User: The target is an ABM domain-containing protein from Chloroflexota.

Target sequence: MYAVTNRIKVQSGHGHEMEEVFGKRGGVENEPGFKSFELWRLDAEEDHEEYLVVTRWESKEDFKNWTQSDSFKQAHAGPPPSYILGPGQLANFDVKLTTEKS

Starting minibinder: QSRRKYTAEDYRLMGEINKILAKYNLKKSSDIKKAYKDFKKLVSGVKDPDHIDIAKFYFEWELNILSALSGDPKAMKLIREIAQ

Co-folded model of the target and the binder:
Amino acid sequence: MYAVTNRIKVQSGHGHEMEEVFGKRGGVENEPGFKSFELWRLDAEEDHEEYLVVTRWESKEDFKNWTQSDSFKQAHAGPPPSYILGPGQLANFDVKLTTEKS
Amino acid sequence: QSRRKYTAEDYRLMGEINKILAKYNLKKSSDIKKAYKDFKKLVSGVKDPDHIDIAKFYFEWELNILSALSGDPKAMKLIREIAQ
């Protein structure tokens, strides 16, 4: 399993708008090998709001294929909303262990 | 932190940045450097620092997405170093 995270800073008071936009995933959920999407809000007091966008894929190749897809191009059409305070901090992970409640 | 709303000049510069990025293969460090040279030339004609700040944010945002999705950690590091 392959995971990709994107850490995004958001202007204070605009977290709800971020959550609404990302709640409309735009077709990534239909891509081959897609496993899950999550949006995490940092539970801390800061001068901004901060989010982690978490996607999980059956393989690295499935993720790469998505980045070349029309759904990806559509999701990244136009500039980011002005309440995005900086470039996202992207990280890629090869998931080695998963434990779930039985 | 806060960021102002985009103006018509910001959208114009974003359009020029999209043209710059479309010329290059962002998996190649030499092309990343060429993209930065073209970007610096573009903003050298811009007088208002606020427009330069937005243009830099957009250029780095697009590079970060495009380069990270290549899966090349060296490209990510290079973009961060050059953007400083």

Expert: All structures and outcomes here are computed predictions, not laboratory measurements.

User: Does the binder substitution R3P leave the target bound more firmly than the starting parent does?

Expert: No, less firmly, by prediction. Proline removes a positive charge and stiffens the binder's N-terminal loop, but neither version docks reliably, so contacts cannot explain the drop. The parent stays.

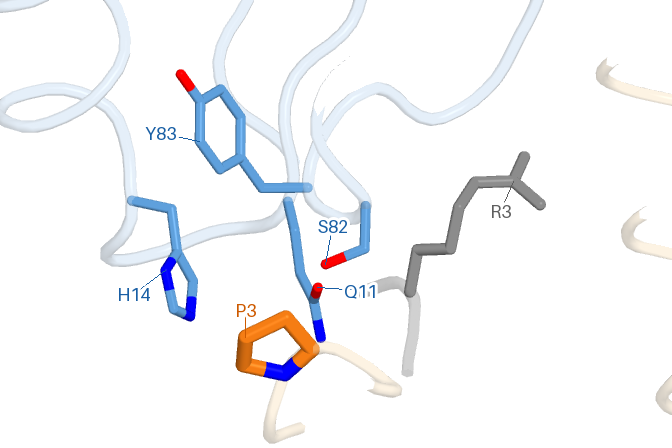
R3P near target Q11 and S82, with the old binder overlaid on the new pose (old side chain gray, new orange, target residues blue). In every panel, a dashed line is a polar contact in that particular model; only those that persist from model to model count as bonds in the text.

User: What happens to binding with N64Q?

Expert: Predicted binding stays about level. The amide side chain in binder helix 3 grows by one carbon, and the binder's placement remains uncertain. N64 is kept.

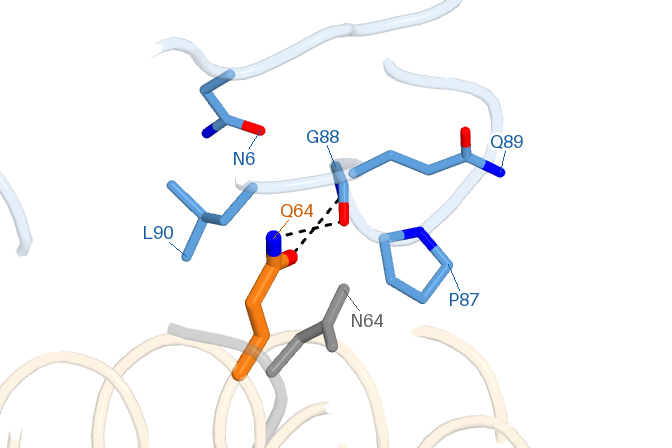
N64Q beside target P87, G88 and L90.

User: Up, down or flat: how does Q1V with I65Q affect binding?

Expert: Flat, as computed. The binder's terminal V1 forms a backbone hydrogen bond with target D47 and rests against D47 and L85, while Q65 in helix 3 meets target H76. The parent has no dependable pose for comparison, and neither substitution is kept.

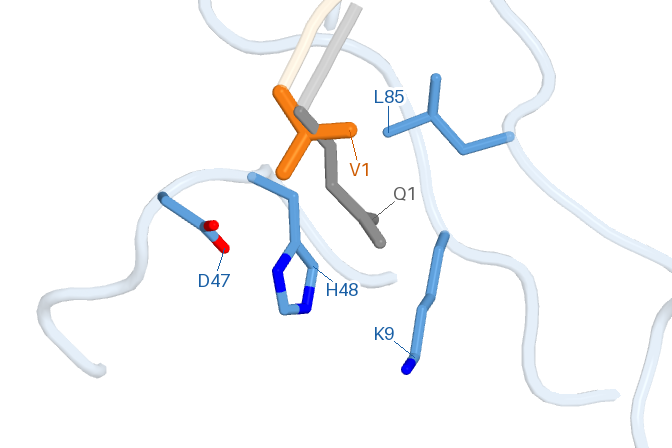
Q1V beside target D47 and L85.

User: Does the R3I variant show enhanced affinity over the parent?

Expert: No, predicted affinity is diminished. A branched hydrocarbon replaces the loop arginine, and the docking is still unresolved. Since proline also fares worse, arginine may offer something both lack.

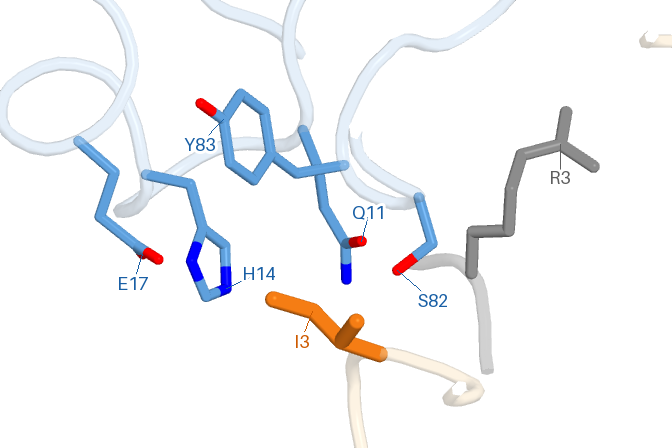
R3I near target Q11, S82 and Y83, with the old binder overlaid on the new pose.

User: I'm curious whether N18D with L69G holds the target more firmly.

Expert: Yes, far more firmly in the prediction, and this becomes the parent. The binder now takes a defined position. Its D18, in helix 1, makes no lasting target contact, and its loop residue G69 only grazes F63, K64 and T67 on a target helix. Removing leucine may let the loop approach that helix, but the paired substitutions cannot be credited separately.

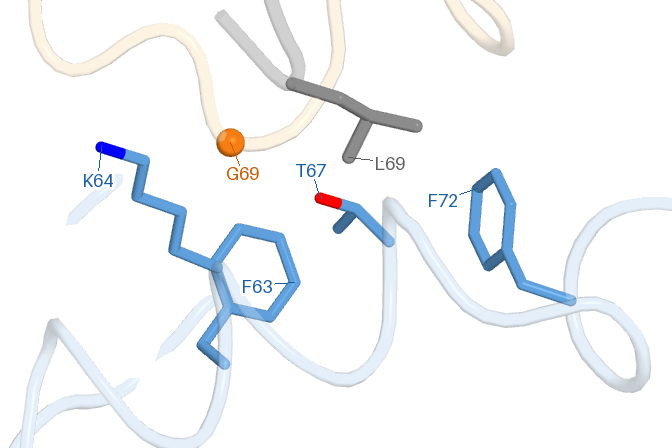
L69G facing target F63, K64 and T67.

User: If I introduce F57Y and G69A, what happens?

Expert: Predicted binding decreases sharply. In binder helix 3, F57 lies against target P80, I84, G86 and P87; tyrosine trades the I84 packing for a hydrogen bond to its backbone. Binder A69 presses on target T67. Contacts appear with target P79 and L90, but binder Q1 loses target D47 and L85, and binder R3 loses its bond to I84. Either added group might shift the binder, and neither is kept.

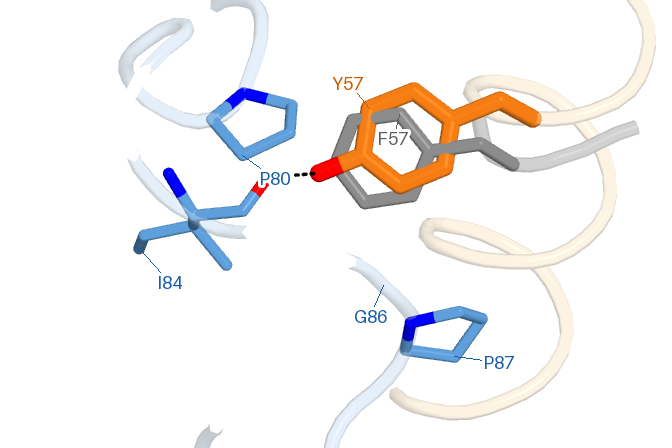
F57Y among target P80, I84, G86 and P87.

User: Is binding up, down or flat with K5P?

Expert: Flat, by prediction. Neither residue at this binder loop position stays in touch with the target, which may be why proline is tolerated. The parent keeps K5.

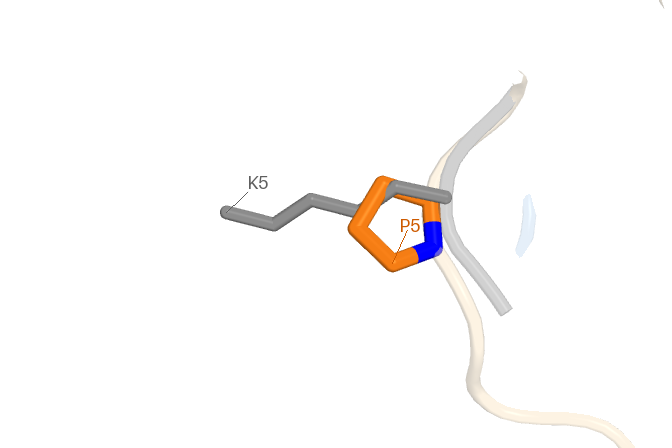
K5P, with no target residue near enough to draw.

User: Does G71D enhance affinity?

Expert: Yes, computed affinity is enhanced. The binder's loop glycine only brushes target K60, whereas aspartate lies against target K64 and forms a salt bridge with it. A negative charge plausibly suits this lysine-bearing helix. D71 joins the parent.

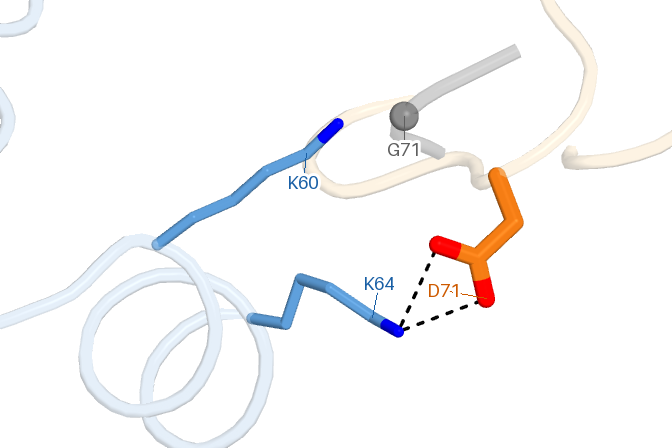
G71D beside target K60 and K64.

User: Would R3M leave the target more firmly bound?

Expert: No, less firmly, as modelled. Binder R3 hydrogen-bonds to the backbone of target I84 and L85, lies along S82 and L85, and bonds to Q11 through its own backbone. Methionine, whose side chain cannot donate hydrogen bonds, just leans on target S82 and Y83. Binder Q1 and S2 lose contacts too, suggesting that arginine anchors the whole N-terminus.

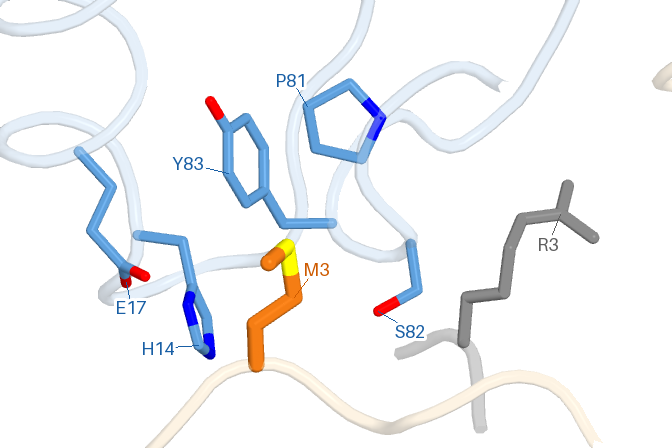
R3M near target S82 and Y83, with the old binder overlaid on the new pose.

User: What do R3Q and K27S together do to binding?

Expert: Binding is predicted to decrease. Glutamine only skims the target residues that R3 engages, and binder Q1 loses its bond to target D47. In another binder loop, S27 gives up lysine's faint contact with target T67 and Q68. Binder D71 gains a salt bridge to target K60, yet the parent still leads. Losing arginine is the likelier cause, though it is not isolated here.

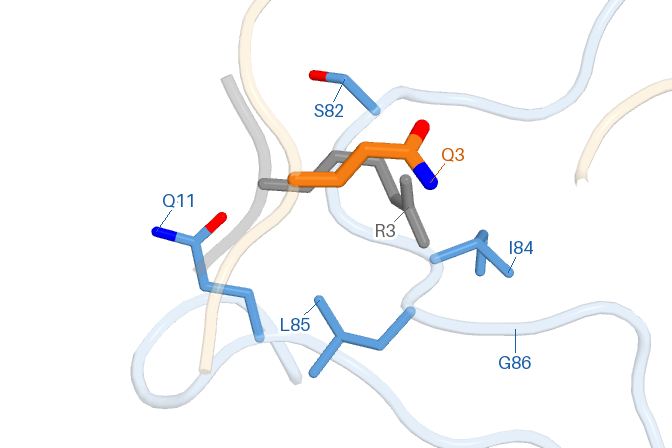
R3Q beside target Q11, S82, I84 and L85.

User: Up, down or flat for F57H?

Expert: Down, in the prediction. Histidine keeps target P80, I84 and G86 and bonds to the I84 backbone, but loses P87. Binder Q1 lets go of target D47 and L85, binder Y6 shifts its packing from target S82 to P79, and binder M76 reaches target L90. This proline-rich loop seems to prefer a nonpolar ring to an extra hydrogen bond, so F57 stays.

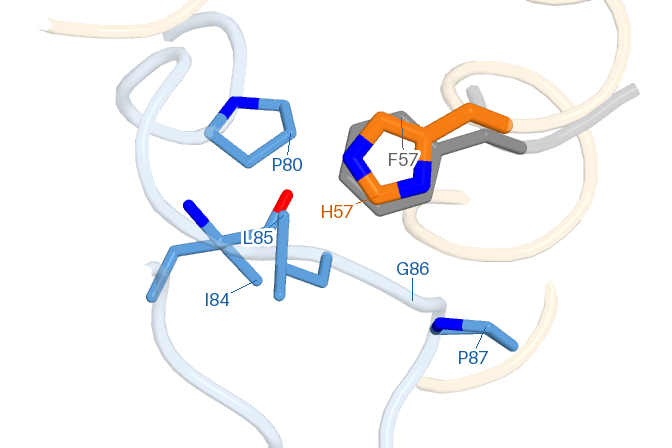
F57H among target P80, I84, G86 and P87.

User: Does the variant with S2H and E60V have enhanced affinity?

Expert: Yes, predicted affinity is enhanced, and both enter the parent. In the binder's N-terminal loop, H2 keeps serine's contact with target Q11 and adds a hydrogen bond to it. In helix 3, V60 sits on target P87 as glutamate does, but offers that nonpolar ring an uncharged partner. Binder M76 also gains contact with target L90. Either substitution, or both, could be responsible.

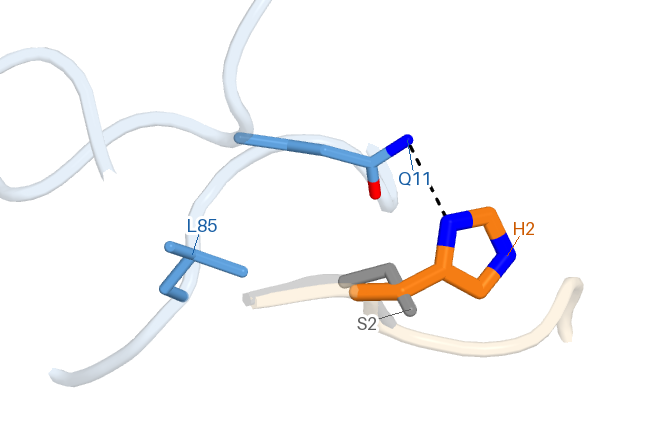
S2H beside target Q11 and L85.

User: I wonder whether N64F gives a firmer hold than this parent.

Expert: No, the modelled hold is weaker. Binder N64 hydrogen-bonds to the backbone of target G88 and touches L90. Phenylalanine keeps L90 and adds P87 but forfeits the bond, which the added nonpolar contact apparently cannot replace.

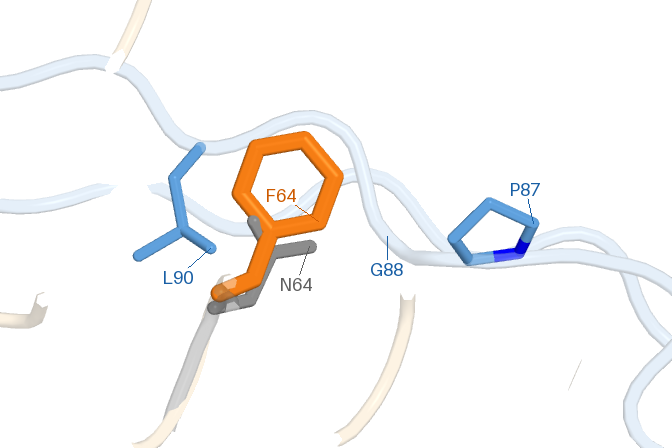
N64F beside target P87, G88 and L90.

User: Suppose I introduce G69M. What happens to binding?

Expert: Computed binding decreases steeply. Methionine lies against target K64 and T67, which glycine hardly reaches, and neighbouring binder A68 loses its backbone hydrogen bond to T67. A side chain here probably pushes the loop off the helix or changes its shape. That also fits the poor showing of leucine and alanine, although those comparisons each involve a second substitution.

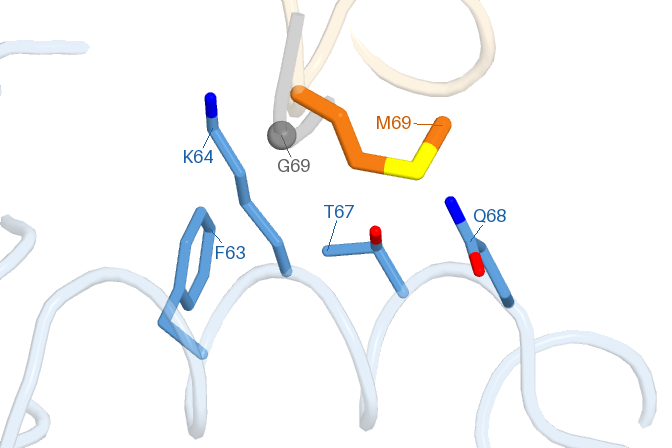
G69M facing target F63, K64 and T67.

User: Does R3M with E62D send binding up, down or leave it flat?

Expert: Down, as predicted. Methionine retains packing with target S82 and L85 but none of arginine's hydrogen bonds, and binder Q1 and H2 lose theirs too. In helix 3, the shorter D62 drops a marginal contact with target G78, while binder Y6 gains target P79. R3M alone sets back an earlier parent, so it may suffice to explain this result.

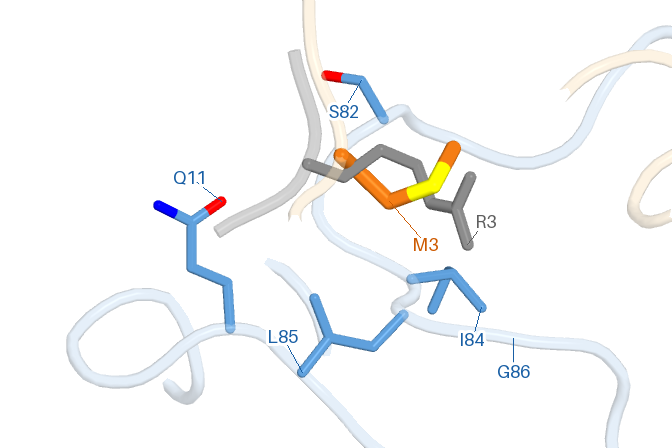
R3M beside target Q11, S82, I84 and L85.

User: Is affinity enhanced by I65V with A68F?

Expert: No, expected affinity is diminished. Binder V65 still meets target F72 and H76. In the loop after helix 3, F68 keeps alanine's packing and backbone bond with target T67 and also reaches V4, F63, W66, F72 and L90. Binder D71 adds a salt bridge to target K60. These contacts do not explain the loss; the ring may crowd the site, or valine may fill its space less well.

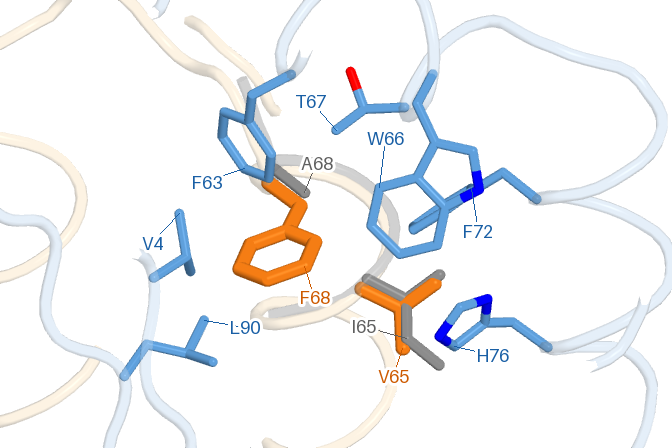
A68F and I65V among target F63, T67, F72, H76 and L90.

User: Do W61R and I65M leave the target bound more firmly?

Expert: No, less firmly, by prediction. In binder helix 3, W61 nestles against target F22, P80, I84 and P87. Arginine keeps the prolines and bonds to the backbone of target H76 and G78, but loses F22 and I84. Binder M65 keeps target H76 and loses F72. Elsewhere, binder N64 and M76 gain contacts with target P87 and A91 respectively, while R3 loses its bond to target Q11. Reduced hydrophobic packing is a plausible cause, though each substitution's share is unknown.

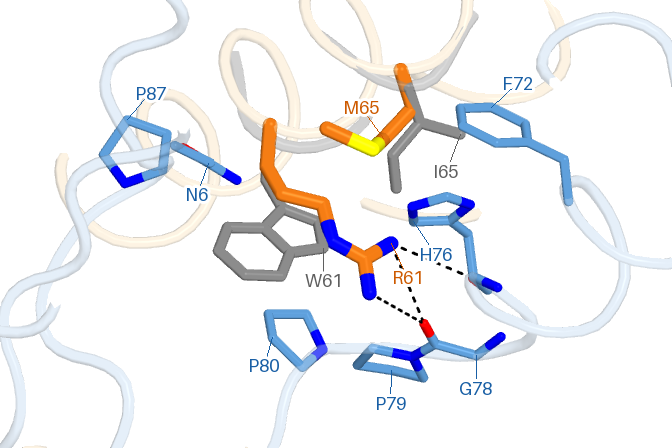
W61R and I65M near target F72, H76, G78, P80 and P87.

User: Which variant comes out best overall?

Expert: The one carrying S2H, N18D, E60V, L69G and G71D. It is predicted to bind far better than the start, with a confidently modelled interface.

Final sequence: QHRRKYTAEDYRLMGEIDKILAKYNLKKSSDIKKAYKDFKKLVSGVKDPDHIDIAKFYFVWELNILSAGSDDPKAMKLIREIAQ

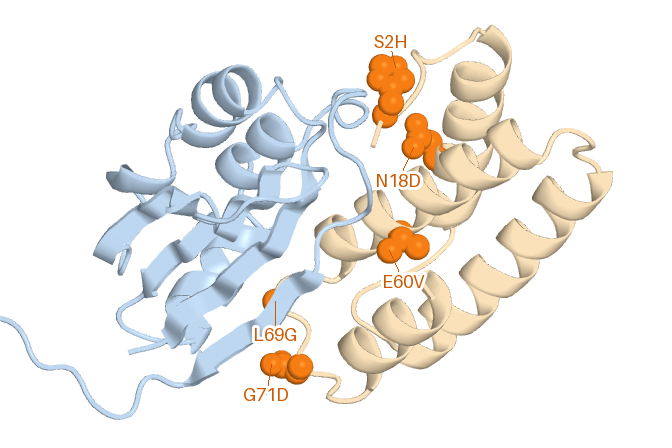
The final complex, with the target pale blue, the binder pale orange and side chains that differ from the start as orange spheres.

User: What does this target want from a binder?

Expert: The predictions favor a largely nonpolar face on binder helix 3: aromatic F57 and W61 against the target loop from P80 to P87, and I65 against target F72 and H76. Support for W61 and I65 comes only from paired substitutions. Binder M14 and Y58 also cover target P79, and M76 covers L90, though none of these is varied.

Around that face, they favor well-placed polar groups: binder R3 bonding to the backbone of target I84 and L85, an amide at binder position 64 near target G88, and acidic D71 beside target K64. Binder H2 and V60 are favored as a pair, next to target Q11 and P87 respectively, and position 69 does best as glycine.

They argue against replacing binder R3, adding a side chain at 69, making the ring at 57 polar, or placing a bulky aromatic at 64 and possibly 68. Extra contacts alone do not ensure stronger predicted binding, especially when existing hydrogen bonds are lost.